Side-chain preferences of a minibinder against ECHDC3

The site on mitochondrial enoyl-CoA hydratase domain-containing protein 3 (ECHDC3) posed a problem of mixed chemistry: a binder had to cover nonpolar side chains while accommodating the charged groups beside them, which are costly to withdraw from water. Variants of a 63-residue helical minibinder were ranked against this surface, each made from and compared with the best design so far. All structures and binding outcomes were computed rather than measured.

Target sequence: MSLIKYEENGKIGTITLDNDKQRNALSLELIRELDAKLTEIANERKINVVIIQAEGKVFSSGHNLREIDGAPVEDVANLFEECQALMEKIRNIPQVVISKVHAIATAAGAQLVAASDLAIASDNSLFATPGTLIGLFCHTPAVFVSRNLDRKKAAELLFTGDFITAEEAKIHGLINRVVPLEKLDEETEKFANSVARHSLAVLEAGKKQLYTQLQITNDFDALTYSSDVMVKNSQKPDAVEGIRAFLEKRPAEWSDR

Starting binder sequence: MVTAEEINRMTPDEMDDEFSRLHAIFDGIIKANMKNPTDELRRQFARGSYLFYYVILQSADAN

Co-folded model of the target and the binder:
């Protein structure tokens, strides 16, 4: 049966990882279900925010080791390629993706949190990149983890394999907010709504520009690119409406274009 | 704290129970270390991380 559940409420879509028996492992099957759902969400353009949450004892434990141990090397390569494609999709879809972490996120599970645009966690949540403990360094999580955390904190996580708390994750930049577990649903809804109320067209343009300019080393080349994006956005219907509504002192009406 | 050998002899249901027990114990160690940090609590945290991850992986494989 399906390894995920999906529901929509207004402009927010919620994907729930639902394979507690395998600790919500990012197996090839789960990766493909997530990828397909995110593609559908991106194409339909009905919602503005995707929440990724999980049920069970963990958020996600990472890859299924049975798909690595003894597998043909081309199958292992494909597993990591499809996982990479999923993480790239999270960064490239029009919607803002929020990880809602209620428990434990390890290895590729921590990678999923780091790849999400935003993240909120319960105060009992724990994060680790513990590949060193099984002789398989967390090479791919290292990319996202080291781009979110302070360099020394990322190195500590990767080389020791030790867990860090949700509060440590927040202080060092892996996640945005930490709340008591019993308030996680409410506070996630508030966080998601603070984004979802905006035009999808503006969110899409902003998300694409944010990640693109981060890859441009020279500040002034990044500004040149961003200025061009800003000019194009200013001509889009929702920017015209938003500016006009502000100047006329009335609420804006988004067309998501 | 349980050993890897003890974990290896558990049924899937026993592993689920042990996961919940270890999570509660580990959470308690973390909170005590944040409130009253000592070298002993830090060492317990490091040792506990291995066993906790071991249980997570073994329970995922057993089911």
């Amino acid at each position: 049966m399906s390894l995920i559940k999906y529901e929509e409420n207004g402009k927010i879509g919620t994907i729930t990882l639902d394979n507690d028996k395998q600790r919500n492992a990012l197996s090839l099957e789960l990766i493909r279900e997530l990828d397909a759902k995110l593609t559908e969400i991106a194409n339909e353009r009905k919602i503005n925010v995707v929440i990724i949450q999980a049920e069970g004892k963990v958020f996600s434990s990472g890859h299924n080791l049975r798909e690595i141990d003894g597998a043909p090397v081309e199958d292992v390569a494909n597993l990591f390629e499809e996982c990479q494609a999923l993480m790239e999709k999270i960064r490239n879809i029009p919607q803002v993706v929020i990880s809602k972490v209620h428990a434990i996120a390890t290895a590729a599970g921590a990678q999923l949190v780091a790849a999400s645009d935003l993240a909120i966690a319960s105060d009992n949540s724990l994060f680790a990149t513990p590949g060193t403990l099984i002789g398989l360094f967390c090479h791919t999580p290292a990319v996202f983890v080291s781009r979110n955390l302070d360099r020394k904190k990322a190195a500590e996580l990767l080389f020791t394999g030790d867990f860090i708390t949700a509060e440590e994750a927040k202080i060092h930049g892996l996640i945005n907010r930490v709340v008591p577990l019993e308030k996680l649903d409410e506070e996630t809804e508030k966080f998601a709504n603070s984004v979802a109320r905006h035009s999808l067209a503006v969110l899409e343009a902003g998300k694409k520009q944010l990640y693109t300019q981060l890859q441009i080393t020279n500040d002034f080349d990044a500004l040149t690119y961003s200025s061009d994006v800003m000019v194009k956005n200013s001509q889009k219907p929702d920017a015209v409406e938003g500016i006009r509504a502000f100047l006329e002192k009335r609420p804006a009406e988004w067309s998501d274009r | 704290m349980v050993t890897a050998e003890e974990i290896n002899r558990m049924t899937p249901d026993e592993m689920d129970d042990e996961f919940s027990r270890l999570h509660a114990i580990f959470d308690g160690i973390i909170k005590a270390n944040m409130k009253n940090p000592t070298d002993e609590l830090r060492r317990q945290f490091a040792r506990g991380s291995y066993l906790f991850y071991y249980v997570i992986l073994q329970s995922a494989d057993a089911n």

The first candidate, D16W with Y53W, was predicted to underperform the starting design by a wide margin. Binder Asp16, in helix 2, had formed a salt bridge with target Arg23, while Tyr53, in helix 3, had rested against target Thr106, Pro130, Leu133 and Phe163. No reliable complex emerged, and either lost charge pairing or added bulk could have been responsible.

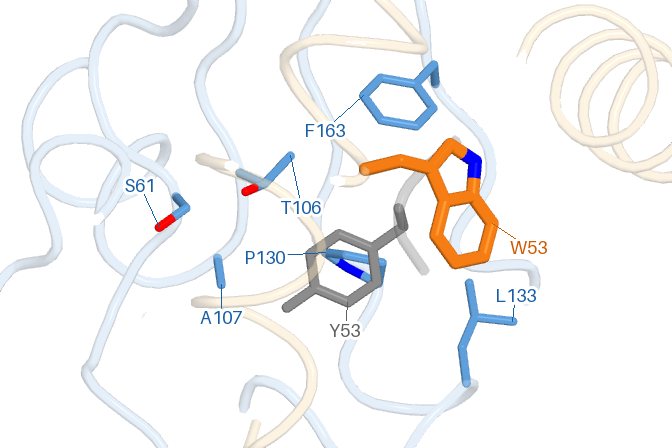
Y53W overlaid on the earlier pose, with the old side chain gray, the new one orange and target residues, including Thr106 and Pro130, blue. Throughout, dashed lines are the polar contacts of just the one model drawn; the discussion ignores those that don't recur across predictions.

Introducing H23E produced no appreciable shift in predicted binding. The helix 2 histidine had leaned on target Ile104, whereas glutamate only grazed target Asn124. Binder Phe19 and Ile56 took up contact with Ile104, perhaps compensating. The edit was not kept.

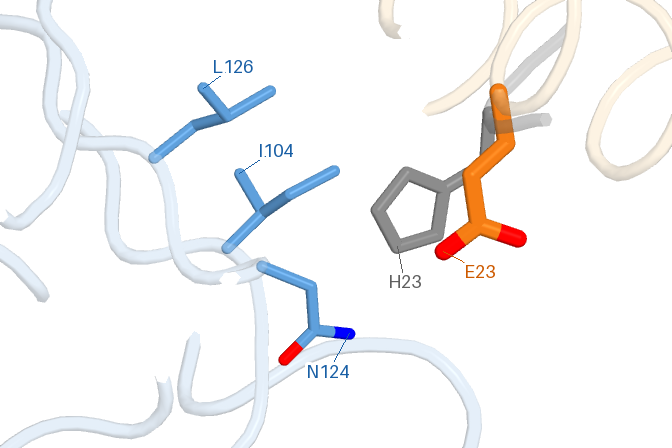
H23E beside target Ile104, Asn124 and Leu126.

F19Y and A60R were evaluated together, and the prediction was unfavorable. Binder Phe19 had lain against target Lys57 and Val58, and Ala60 against target Gln22 and Arg23. A long cation near Arg23 may have been repelled, but the variant could not be placed with confidence.

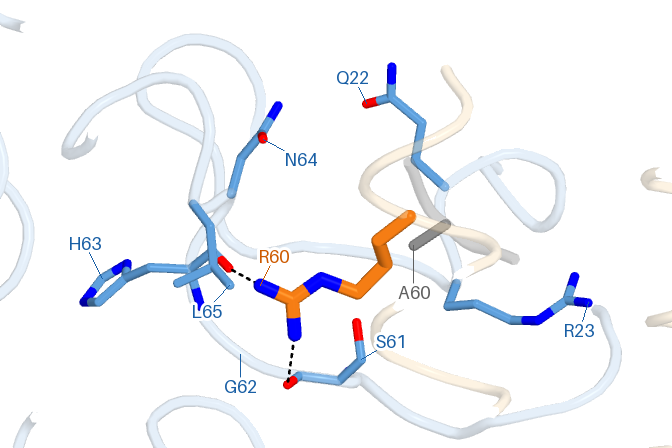
A60R near target Gln22, Arg23 and Leu65.

The candidate combining S49R and F52W looked like a step backward in predicted binding. In helix 3, Ser49 had touched target Asp162, and Phe52 had covered target Ile104, Leu126 and Phe163. Both replacements were larger, suggesting crowding, although their contacts remained uncertain.

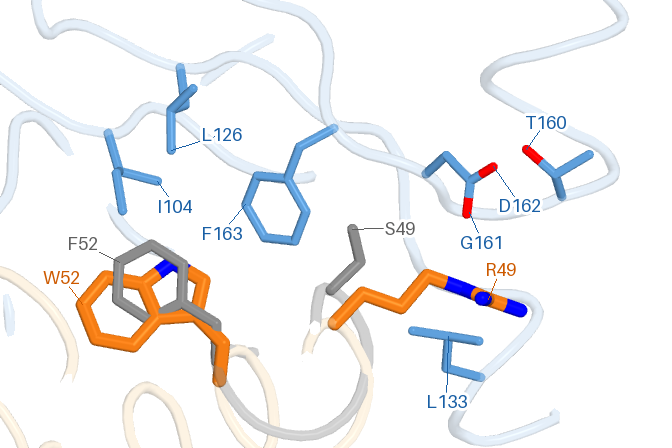
S49R and F52W with target Ile104, Leu126, Asp162 and Phe163.

With S59D in place, the modelled binder appeared to fall far short of the starting design. Ser59, late in helix 3, had hydrogen-bonded to target Arg23. Aspartate might have been expected to pair with that arginine, and with no dependable pose, the contacts did not explain the loss.

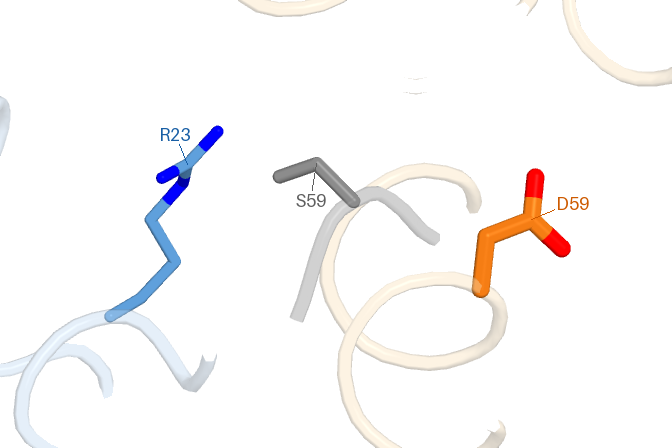
S59D overlaid on the earlier pose beside target Arg23.

The variant carrying A46L and S49Q was expected to bind much more weakly than the starting design. Binder Ala46 had lacked a steady partner, while Ser49 had adjoined target Asp162. No convincing arrangement was found, possibly because this stretch of helix 3 had little room for larger groups.

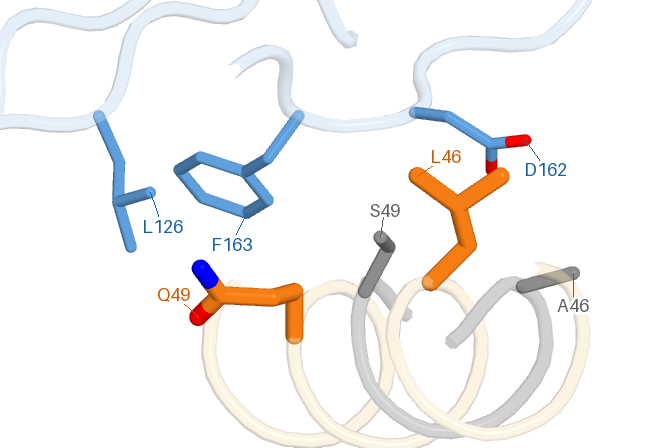
A46L and S49Q overlaid on the earlier pose near target Asp162 and Phe163.

The candidate pairing F26V with F52L was predicted to outperform the starting design by a wide margin. Both binder phenylalanines had contacted target Leu126 and Phe163. Afterward, Val26 merely brushed Leu126, while Leu52 retained target Ile104 and Phe163. Binder Phe19 gained contact with target Ile104, His23 with target Leu126 and Ile56 with target Val58, although other contacts lapsed. Smaller side chains may have let the helices settle better, but neither edit could be credited alone. Both were carried forward.

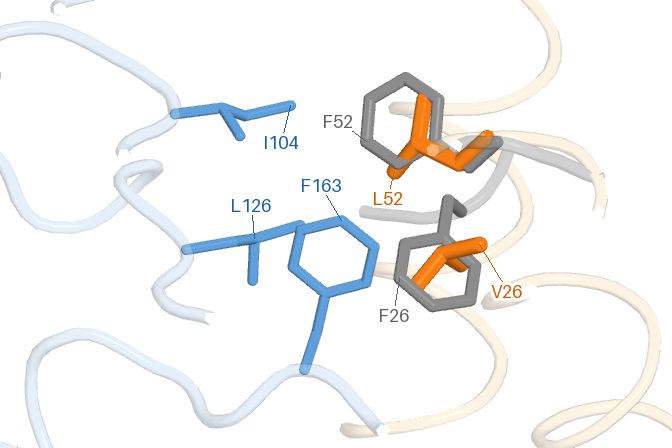
F26V and F52L against target Ile104, Leu126 and Phe163.

Introducing F45I brought a steep decline in predicted binding. Phe45, in helix 3, had lain against target Asp162. The variant had no trustworthy pose, but a shorter, β-branched residue plausibly lacked the ring's reach.

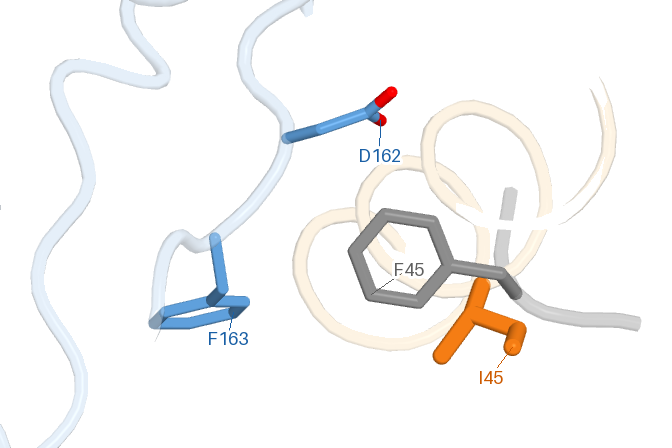
F45I overlaid on the earlier pose beside target Asp162 and Phe163.

D61L was evaluated next, and the prediction was neutral. Binder Asp61 had formed a salt bridge with target Arg66, whereas leucine offered that residue packing and a backbone hydrogen bond. The exchange seemed roughly even, and aspartate was retained.

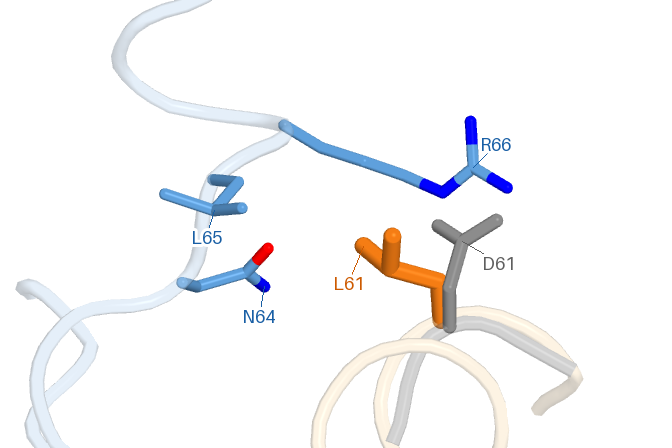
D61L with target Asn64, Leu65 and Arg66.

The mutant combining S49M and Y50I looked like a large step backward in the calculations. Binder Ser49 had by then been touching target Phe163, and Tyr50 target Leu133. The new contacts were unresolved, leaving crowding at 49 and loss of the ring at 50 as possible causes.

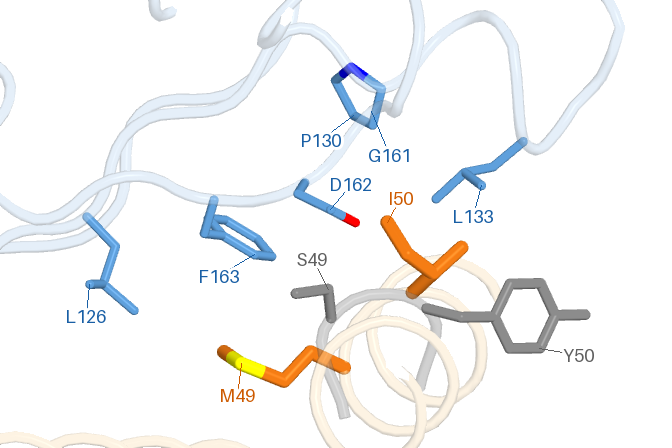
S49M and Y50I overlaid on the earlier pose near target Leu133 and Phe163.

With F19R in place, the modelled binder appeared to underperform the best design so far. Phe19, in helix 2, had spanned target Lys57, Val58 and Ile104, but arginine kept only Lys57. Lost nonpolar contact and neighboring positive charges probably outweighed a new salt bridge from binder Asp16 to that lysine.

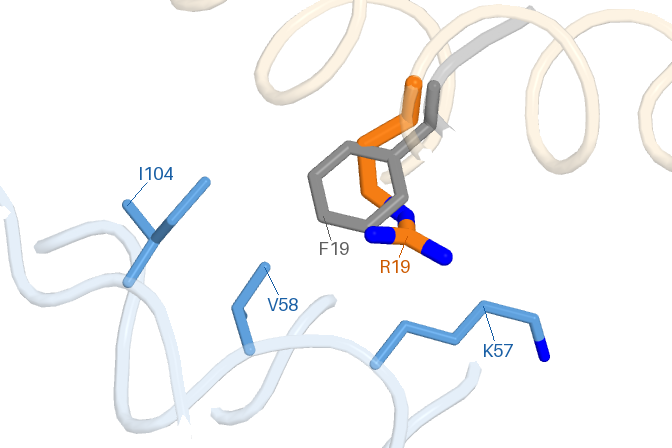
F19R beside target Lys57, Val58 and Ile104.

The candidate with F45I and A60E was expected to bind far more weakly than the best design so far. Binder Phe45 had met target Asp162, and Ala60 target Gln22 and Arg23, but no credible complex remained. Since F45I alone had fared very poorly, the glutamate's effect could not be judged.

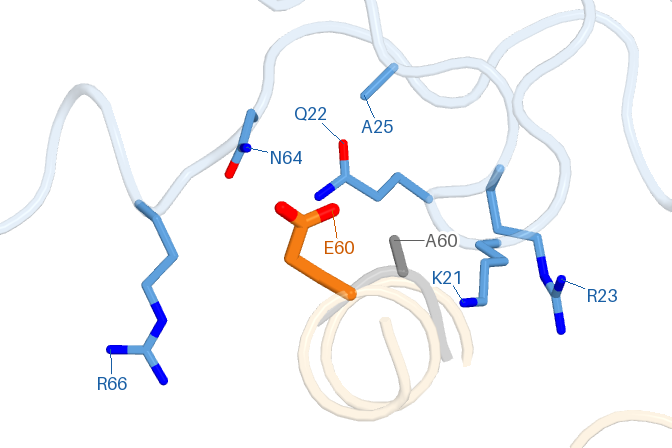
A60E overlaid on the earlier pose near target Gln22, Arg23 and Arg66.

The L52M variant's predicted binding fell far below that of the best design so far. Binder Leu52 had sat against target Ile104 and Phe163, whereas methionine yielded no secure placement. As both residues are nonpolar and similar in size, leucine's branched shape and lower flexibility may have mattered.

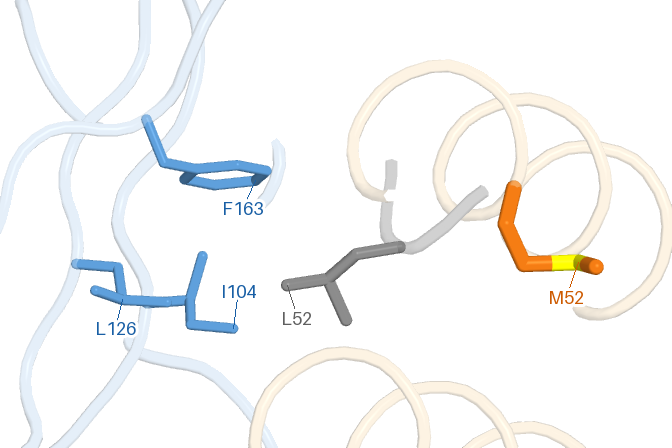
L52M overlaid on the earlier pose with target Ile104, Leu126 and Phe163.

Introducing D27V with I30G gave an improvement in predicted binding. In helix 2, Asp27 had lacked a stable partner, whereas valine reached target Asn124 and Leu126. Glycine gave up most of Ile30's contact with target Thr165. Binder Val26 also settled onto Leu126, and Ser20 hydrogen-bonded to target Lys57. Better nonpolar coverage of Leu126 was a plausible cause, though the edits were never separated. Both were carried forward.

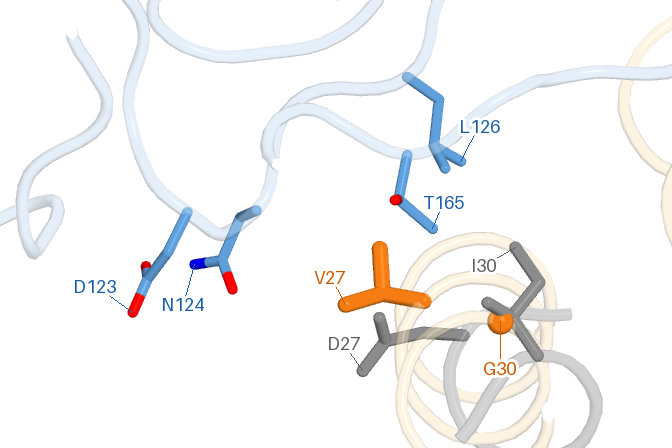
D27V and I30G near target Asn124, Leu126 and Thr165.

D61L was evaluated on this new background, and the predicted effect was neutral. The binder again traded its salt bridge to target Arg66 for packing and a backbone hydrogen bond, and the edit was not adopted.

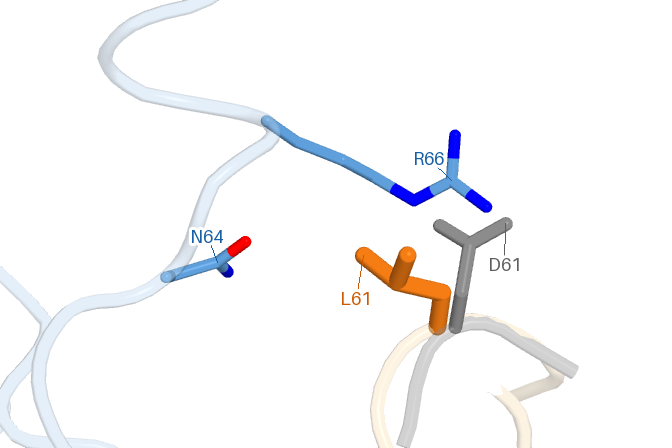
D61L beside target Asn64 and Arg66.

The K31A mutant looked essentially unchanged in predicted binding. Lys31, in helix 2, had formed a salt bridge with target Asp123 and a hydrogen bond to its backbone, while alanine scarcely reached target Thr165. Those polar bonds may have only just repaid the cost of shedding water. Lysine was retained.

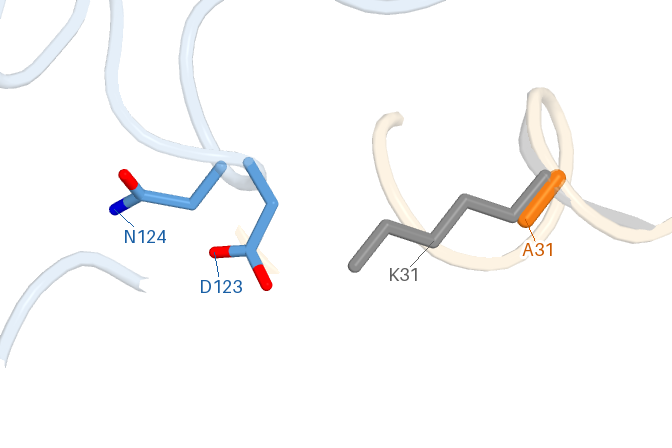
K31A near target Asp123 and Asn124.

With F19I in place, the modelled binder appeared to outbind the best design so far. Binder Phe19 had contacted target Lys57, Val58 and Ile104, whereas isoleucine lay against target Arg23. Binder Asp16 gained a salt bridge and a backbone hydrogen bond with Lys57, despite approaching the like charge of target Asp20. A compact nonpolar residue may have allowed this polar cluster to tighten. The edit was kept.

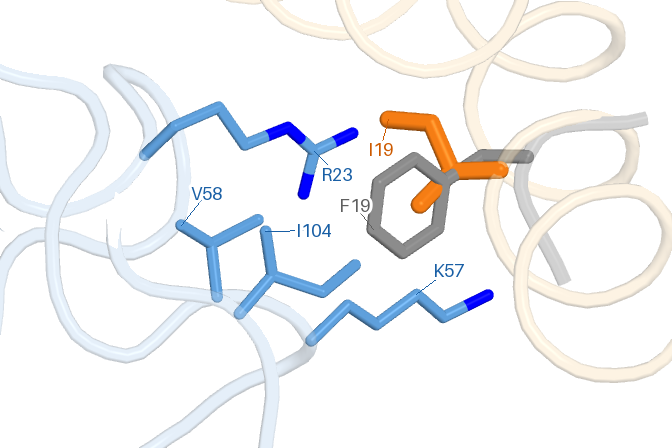
F19I among target Arg23, Lys57, Val58 and Ile104.

The best design overall carried F19I, F26V, D27V, I30G and F52L. It ranked far above the start in predicted binding, and its interface was modelled with confidence.

Final binder sequence: MVTAEEINRMTPDEMDDEISRLHAIVVGIGKANMKNPTDELRRQFARGSYLLYYVILQSADAN

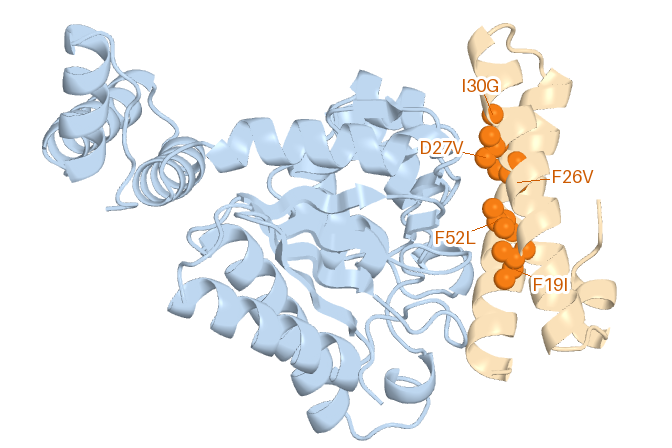
The final complex, with the target pale blue, the binder pale orange and side chains that differ from the start as orange spheres.

The predictions favored compact, branched nonpolar side chains over the target's Ile104, Leu126 and Phe163 patch: leucine at binder position 52 and valines at 26 and 27, the last accompanied by glycine at 30. Each arrived in a paired edit, and only Leu52 was probed alone. At binder position 19, isoleucine was preferred to phenylalanine, and phenylalanine to arginine. The favored binder also kept aromatic residues at 45, 50 and 53, small ones at 49 and 60, and Asp16, Ser20 and Ser59 as polar partners for the target's Arg23 and Lys57 region.

The salt bridges from binder positions 31 and 61 appeared dispensable. The predictions argued directly against arginine at 19, isoleucine at 45, methionine at 52 and aspartate at 59. More tentatively, because the evidence came from combined edits, they disfavored added bulk along the target-facing side of helix 3.